# Fitting a nanobody to an antibiotic biosynthesis monooxygenase

The target is an antibiotic biosynthesis monooxygenase from Actinomycetota. The site is a largely helical surface that mixes acidic side chains with nonpolar patches.

Target sequence: MIVRFWEARVAPGRLDEAVDWVHAHVLEMANQQGALRTELFTADADEATNNPARIVVLMRWAKKSAYLDPVIDTVAIERAHGWDFQSHG

Starting nanobody: QVQLVESGGGLVQPRGSLRLSCAASGFVDKIYSVSWYRQAPGKEREMVSTIYFRYGSTNYSDSVKGRFTISRDNAKNTVYLHMNSLKPEDTAVYYCNAFTPGGKPWGQGTQVTVSS

Predicted structure:
């Protein structure tokens, strides 16, 4: 099983907009392309540590897929990266 | 399939207002977002505003921010573009576009003309 870990740094004050974008452009597209399970997580900004809000999506695949992360076209997301991991469950 | 029909365009004076409607029909339960685009003669089609259906968040291009408002009436399957403080540069054919699992269908467009 392959798990794709996708993480986005959210622009200040734009978490709800970013979640809407990620749900539509990441989760729904992964599900359409046969992901076994998708999960969306958020972390609020933490002023004490100067950390921005973040979104994480985990996508579970039976095997390596042709799925490609979408191009970021929203100001709500400052940057994002994804990596594939082998599950050792 | 999702089908979109725009309405509400017309001739309006500068600083006037219009409300455009984008009525969705067909398989509307799977629409992720609706966007308004516009295309002026000799120019490329450009994004104006988007509304997302899950949490209702919205965005606007810099050229319309503060003057236009996008909204949704879920009961009527209709997205509105409320246009205020209209300028001659807002003259264009306005199109709505839906983002769906089956693709990104377009409406036929509605003409907005702002003249002195």
């Amino acid at each position: 099983m392959i798990v794709r870990f996708w993480e986005a740094r959210v622009a200040p004050g734009r978490l709800d907009e970013a979640v809407d974008w990620v749900h539509a452009h990441v989760l729904e597209m992964a599900n359409q392309q046969g992901a076994l399970r998708t999960e969306l997580f958020t972390a609020d900004a933490d002023e004490a540590t100067n950390n921005p809000a973040r979104i994480v999506v985990l996508m579970r695949w039976a095997k390596k897929s042709a799925y490609l992360d979408p191009v970021i076209d929203t100001v709500a997301i400052e940057r994002a990266h994804g990596w594939d991991f082998q599950s050792h469950g | 399939q999702v089908q979109l029909v725009e309405s509400g365009g017309g001739l309006v004076q500068p600083r006037g207002s219009l409300r455009l409607s984008c009525a969705a029909s067909g398989f509307v339960d799977k629409i992720y977002s609706v966007s308004w685009y516009r295309q002026a003669p000799g120019k490329e089609r450009e994004m104006v505003s988007t509304i997302y259906f899950r949490y209702g968040s919205t965005n606007y291009s810099d050229s319309v921010k503060g003057r236009f408002t996008i909204s949704r009436d879920n009961a009527k399957n209709t997205v509105y573009l409320h246009m205020n403080s209209l300028k001659p540069e807002d003259t264009a054919v306005y199109y709505c576009n839906a983002f769906t699992p089956g693709g990104k269908p377009w409406g036929q467009g509605t003409q907005v003309t702002v003249s002195s």

Numbering runs sequentially along each chain, without an antibody scheme. Structures and binding changes alike come from a prediction model, not from measurement.

At the start, the binder's CDR2 loop lies around the target's Asp20, its CDR1 meets Ala24 and Glu28, and its CDR3 reaches from Ala24 to Gln32. Every replacement is made in the binder, on the best design so far.

## Mutant 1

Problem: Is tyrosine in place of Pro101, in CDR3, predicted to gain affinity?

Solution: No, predicted affinity is about unchanged. Proline's backbone hydrogen bond to the target's Gln32 gives way to tyrosine resting against that residue, and the binder's Lys30 gains a salt bridge to the target's Glu28. The exchange seems roughly even, and Pro101 stays.

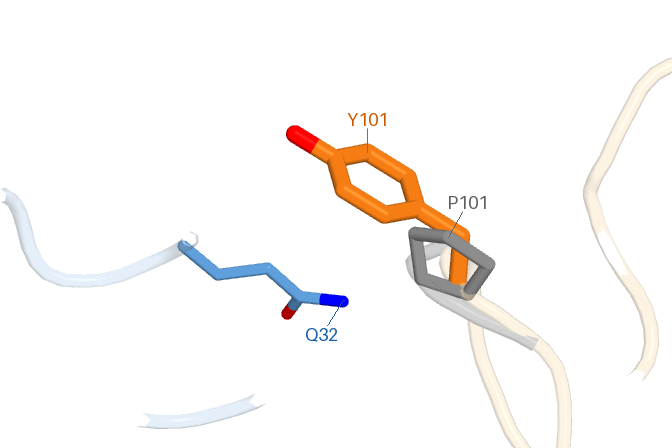
Tyrosine in place of Pro101 beside Gln32, with the old side chain gray, the new one orange and the target blue. The close-ups each come from a single predicted structure, whose polar contacts are dashed; only those that persist from model to model count as bonds in the text.

## Mutant 2

Problem: Are tyrosine in place of Asn59 (CDR2) and phenylalanine in place of Pro101 together harmful or helpful?

Solution: Very helpful, the prediction suggests, and both are carried forward. Asn59 only grazes the target's Glu17, whereas Tyr59 lies against Glu17 and Asp20 and hydrogen-bonds to Asp20 and the backbone of Asp16. Phe101 trades proline's hydrogen bond for packing against the target's Met29, Gln32 and Gln33.

The pose shifts: the binder's Tyr55 leaves the target's Val19 and Asp20, while its Lys30 and Lys104 form salt bridges with Glu28 and Asp73 respectively. This mutant alone cannot divide the credit.

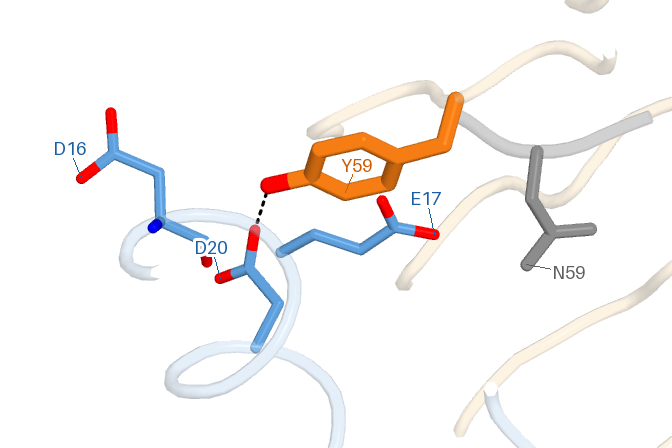
Tyrosine in place of Asn59, with the target's Asp16, Glu17 and Asp20.

## Mutant 3

Problem: Is isoleucine in place of Phe99, in CDR3, neutral for binding?

Solution: No, it is predicted to be highly detrimental, so Phe99 stays. Phenylalanine covers the target's Ala24, His25 and Met29, but isoleucine reaches only His25. The binder also loses its Lys30 salt bridge, Arg54's hydrogen bond to the target's His23, and Phe101's contact with Met29. A shorter, branched side chain probably cannot span this patch.

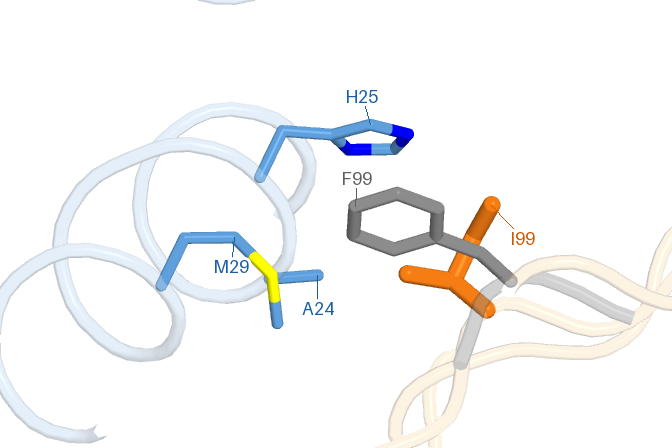
Isoleucine in place of Phe99, with the target's Ala24, His25 and Met29.

## Mutant 4

Problem: Does leucine in place of Tyr52, in CDR2, give better affinity than the best design so far?

Solution: No, predicted affinity is far poorer, and Tyr52 stays. Tyrosine lies across the target's Asp20, Trp21 and Ala24; with leucine, the binder cannot be placed reliably. Hydrophobicity without a broad ring seems insufficient here.

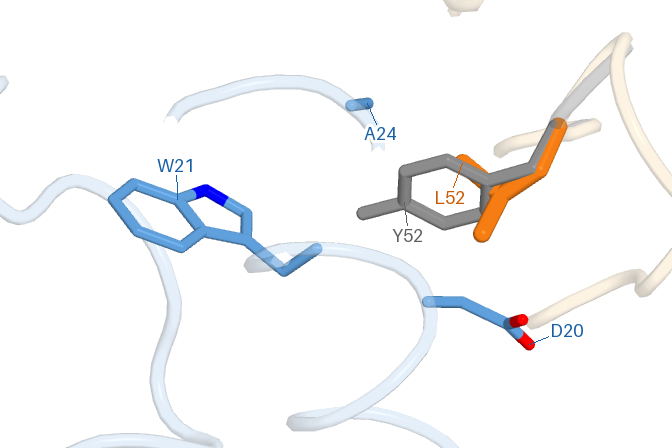
Leucine in place of Tyr52, overlaid on the earlier pose, with the target's Asp20, Trp21 and Ala24.

## Mutant 5

Problem: Will the mutant with valine in place of Tyr52 and proline in place of Tyr59 bind worse?

Solution: Yes, it is expected to bind far worse, and neither replacement is kept. No dependable pose emerges. Both rings that lie against the target's Asp20 are gone, and proline may also distort the binder's backbone, but the blame cannot be apportioned.

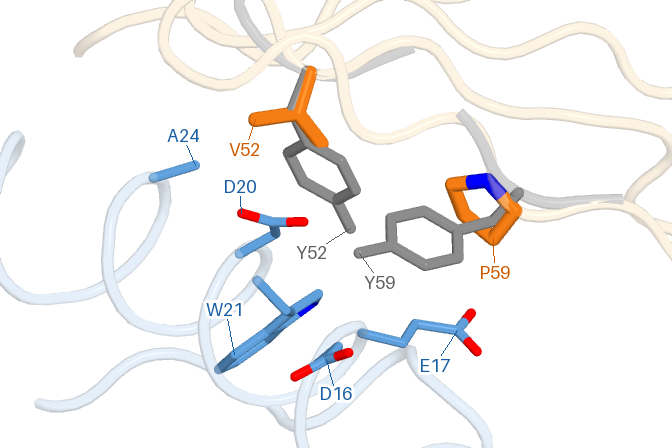
Valine in place of Tyr52 and proline in place of Tyr59, overlaid on the earlier pose, with the target's Asp16, Glu17, Asp20, Trp21 and Ala24.

## Mutant 6

Problem: What happens to binding with proline in place of Phe101?

Solution: Predicted binding stays about level, and Phe101 remains. Proline still touches the target's Gln32 but gives up Met29 and Gln33, and the binder's Lys30 salt bridge disappears. This mutant differs from the start only by Tyr59, so that residue evidently supplies most of the gain in mutant 2.

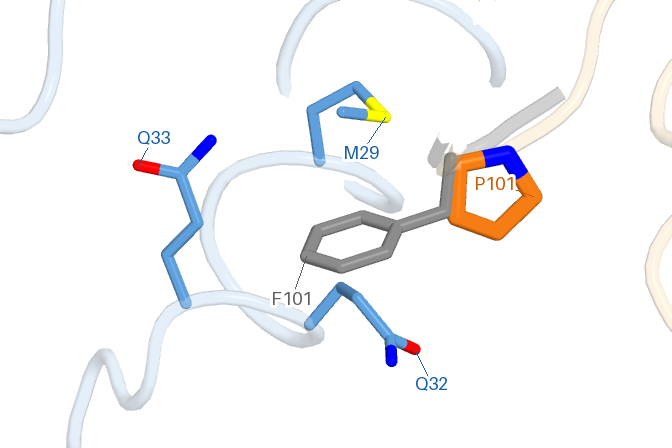
Proline in place of Phe101, with the target's Met29, Gln32 and Gln33.

## Mutant 7

Problem: Is leucine in place of Tyr59 predicted to gain affinity?

Solution: No, it sharply reduces predicted affinity, so Tyr59 stays. The binder's placement becomes uncertain. Leucine has no hydroxyl to reproduce tyrosine's hydrogen bonding to the target's Asp16 and Asp20, and probably suits this acidic surface poorly.

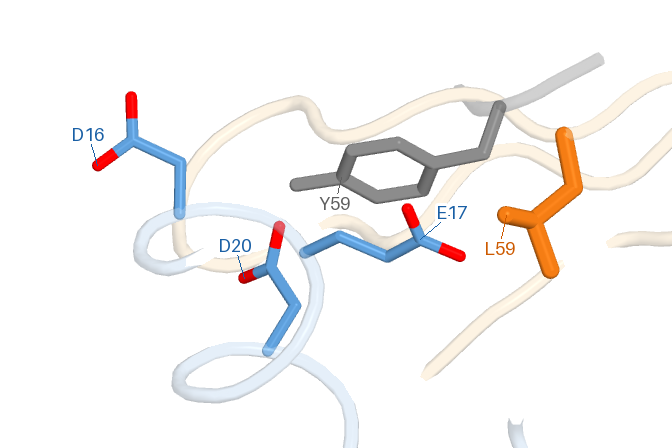
Leucine in place of Tyr59, with the target's Asp16, Glu17 and Asp20.

## Mutant 8

Problem: Is methionine in place of Thr100, in CDR3, harmful or helpful?

Solution: Neither, according to the prediction, and Thr100 remains. Threonine just brushes the target's Met29, and methionine finds no lasting partner. The binder's Lys30 salt bridge is lost again, apparently at little cost.

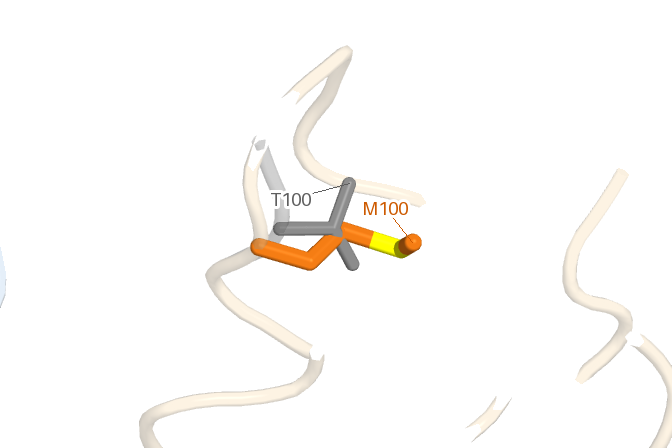
Methionine in place of Thr100, with no target residue near enough to draw.

## Mutant 9

Problem: Is tyrosine in place of Phe99 neutral for binding?

Solution: No, it is predicted to be detrimental, though less so than isoleucine, and Phe99 stays. The ring still covers the target's Ala24, His25 and Met29, but the binder's Arg54 loses its hydrogen bond to His23. The added hydroxyl may disturb the fit, though the contacts do not show how.

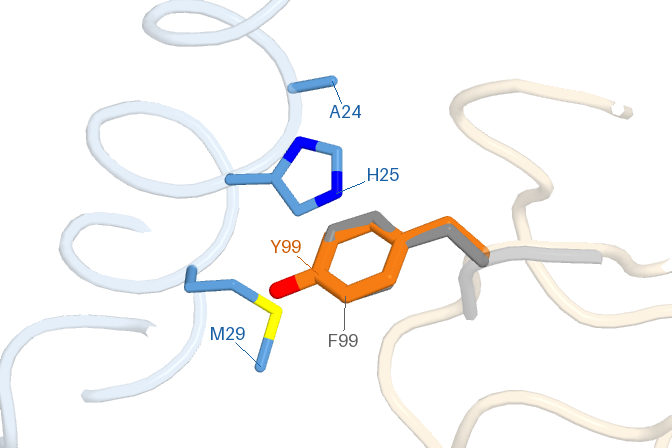
Tyrosine in place of Phe99, with the target's Ala24, His25 and Met29.

## Mutant 10

Problem: Does asparagine in place of Ser57, in CDR2, give better affinity than the best design so far?

Solution: Yes, predicted affinity is better, and Asn57 is carried forward. Like serine, it hydrogen-bonds to the target's Asp20, but it also nestles against that residue. This closer fit plausibly outweighs the loss of the binder's Lys30 salt bridge.

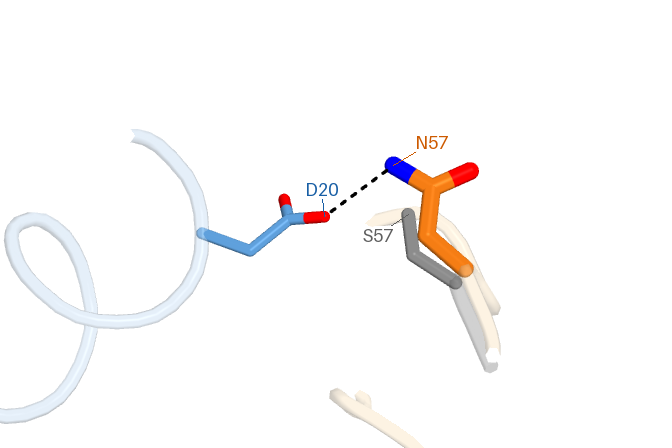
Asparagine in place of Ser57, with the target's Asp20.

## Mutant 11

Problem: Will the mutant with arginine in place of Tyr52 bind worse?

Solution: Yes, far worse in the prediction, so Tyr52 stays. The model finds no convincing arrangement. A positive charge might seem to suit the target's Asp20, but a flexible, charged chain is probably a poor substitute for a ring against Trp21 and Ala24.

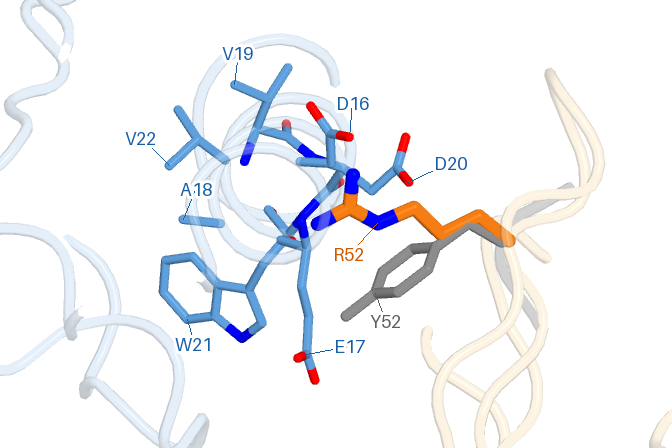
Arginine in place of Tyr52, overlaid on the earlier pose, with the target's Asp16 through Val22.

## Mutant 12

Problem: What happens to binding with serine in place of Tyr55, in CDR2?

Solution: Predicted binding improves, and Ser55 is carried forward. Tyr55 has had no stable contact since the pose shifted, whereas serine hydrogen-bonds to the target's Asp20. Its short side chain likely puts a hydroxyl where the carboxylate can use it.

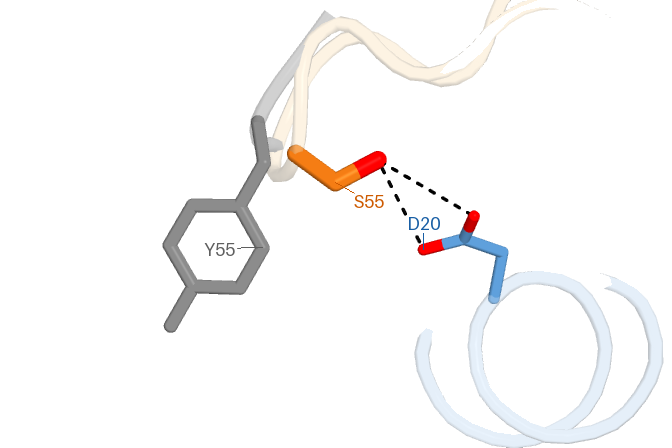
Serine in place of Tyr55, with the target's Asp20.

## Mutant 13

Problem: Is asparagine in place of Tyr59 predicted to gain affinity?

Solution: No, predicted affinity falls steeply, and Tyr59 stays. Restoring the starting residue leaves the pose unresolved, even with Ser55 and Asn57 present. Asparagine can donate hydrogen bonds but seems too short to reach the target's Asp16 and Asp20 as tyrosine does.

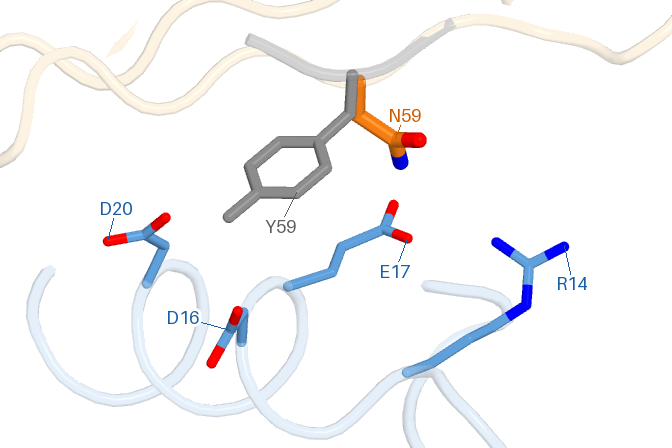
Asparagine in place of Tyr59, overlaid on the earlier pose, with the target's Arg14, Asp16, Glu17 and Asp20.

## Mutant 14

Problem: Is phenylalanine in place of Asp29, in CDR1, harmful or helpful?

Solution: Neither, by the computed result, and Asp29 remains. Neither side chain makes steady contact with the target, which probably explains why so large a chemical change matters so little.

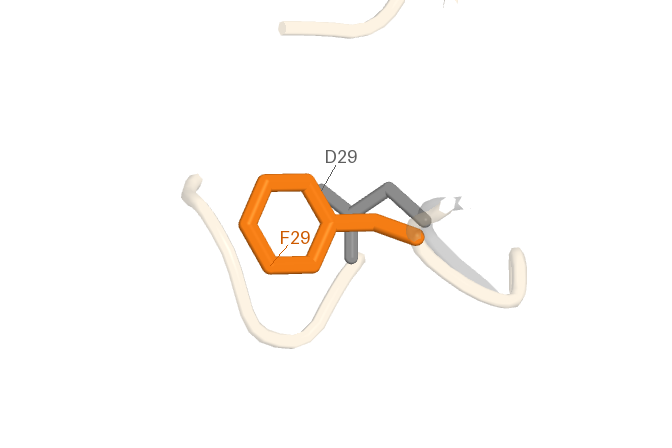
Phenylalanine in place of Asp29, with no target residue near enough to draw.

## Mutant 15

Problem: Is tyrosine in place of Asn57 neutral for binding?

Solution: No, it is predicted to be severely detrimental, so Asn57 stays. Asparagine's snug, hydrogen-bonded contact with the target's Asp20 gives way to an unreliable pose. Serine and asparagine both fit here, which suggests that the ring is too bulky.

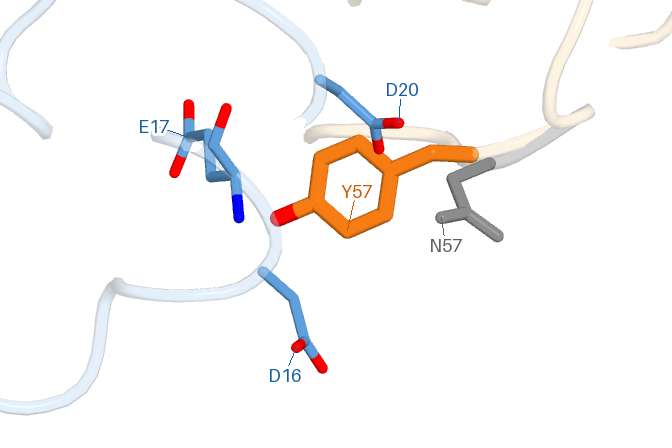
Tyrosine in place of Asn57, overlaid on the earlier pose, with the target's Asp16, Glu17 and Asp20.

## Mutant 16

Problem: Does histidine in place of Tyr52 give better affinity than the best design so far?

Solution: No, expected affinity is much poorer, and Tyr52 stays. Histidine keeps contact with the target's Asp20 but loses Trp21 and Ala24. Its smaller, more polar ring apparently covers too little of the helix.

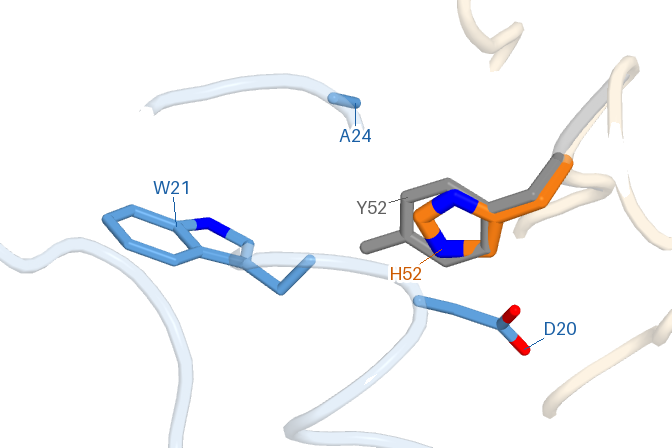
Histidine in place of Tyr52, with the target's Asp20, Trp21 and Ala24.

## Mutant 17

Problem: Will the mutant with asparagine in place of both Tyr52 and Phe99 bind worse?

Solution: Yes, it is predicted to bind far worse, and neither replacement is kept. No trustworthy pose remains. Small amides probably cannot cover the target's Trp21, Ala24, His25 and Met29 as the rings do, though their separate effects are unknown.

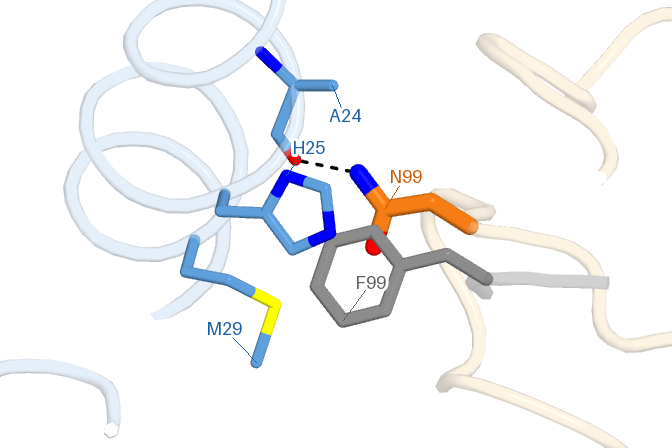
Asparagine in place of Phe99, with the target's Ala24, His25 and Met29.

## The resulting design

The best design overall is mutant 12, which differs from the start by Ser55, Asn57, Tyr59 and Phe101. It is predicted to bind far better than the starting nanobody, with a confidently modelled interface.

Final sequence: QVQLVESGGGLVQPRGSLRLSCAASGFVDKIYSVSWYRQAPGKEREMVSTIYFRSGNTYYSDSVKGRFTISRDNAKNTVYLHMNSLKPEDTAVYYCNAFTFGGKPWGQGTQVTVSS

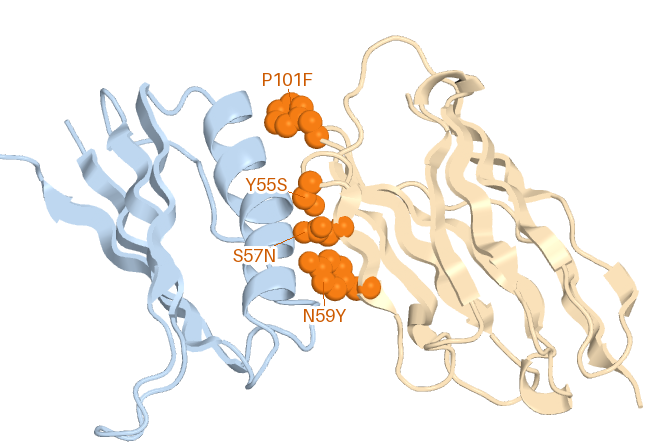
The final complex, with the target pale blue, the binder pale orange and the side chains that differ from the start as orange spheres.

## What this target wants

The predictions favor surrounding the target's Asp20 with uncharged hydrogen-bond donors of the right length: serine at binder position 55, asparagine at 57 and tyrosine at 59, which also reaches the backbone of Asp16. They favor broad rings along the helix, with the binder's Tyr52 over Trp21 and Ala24 and its Phe99 over Ala24, His25 and Met29.

The binder's Tyr32, Arg54 and Lys104 also touch the target, but their importance is untested. Its positions 29, 100 and 101 tolerate the replacements tried, and its Lys30 salt bridge, present in the final model, seems dispensable.

The predictions argue against giving up tyrosine at 52 or 59, putting a bulky ring at 57, or shrinking or hydroxylating Phe99.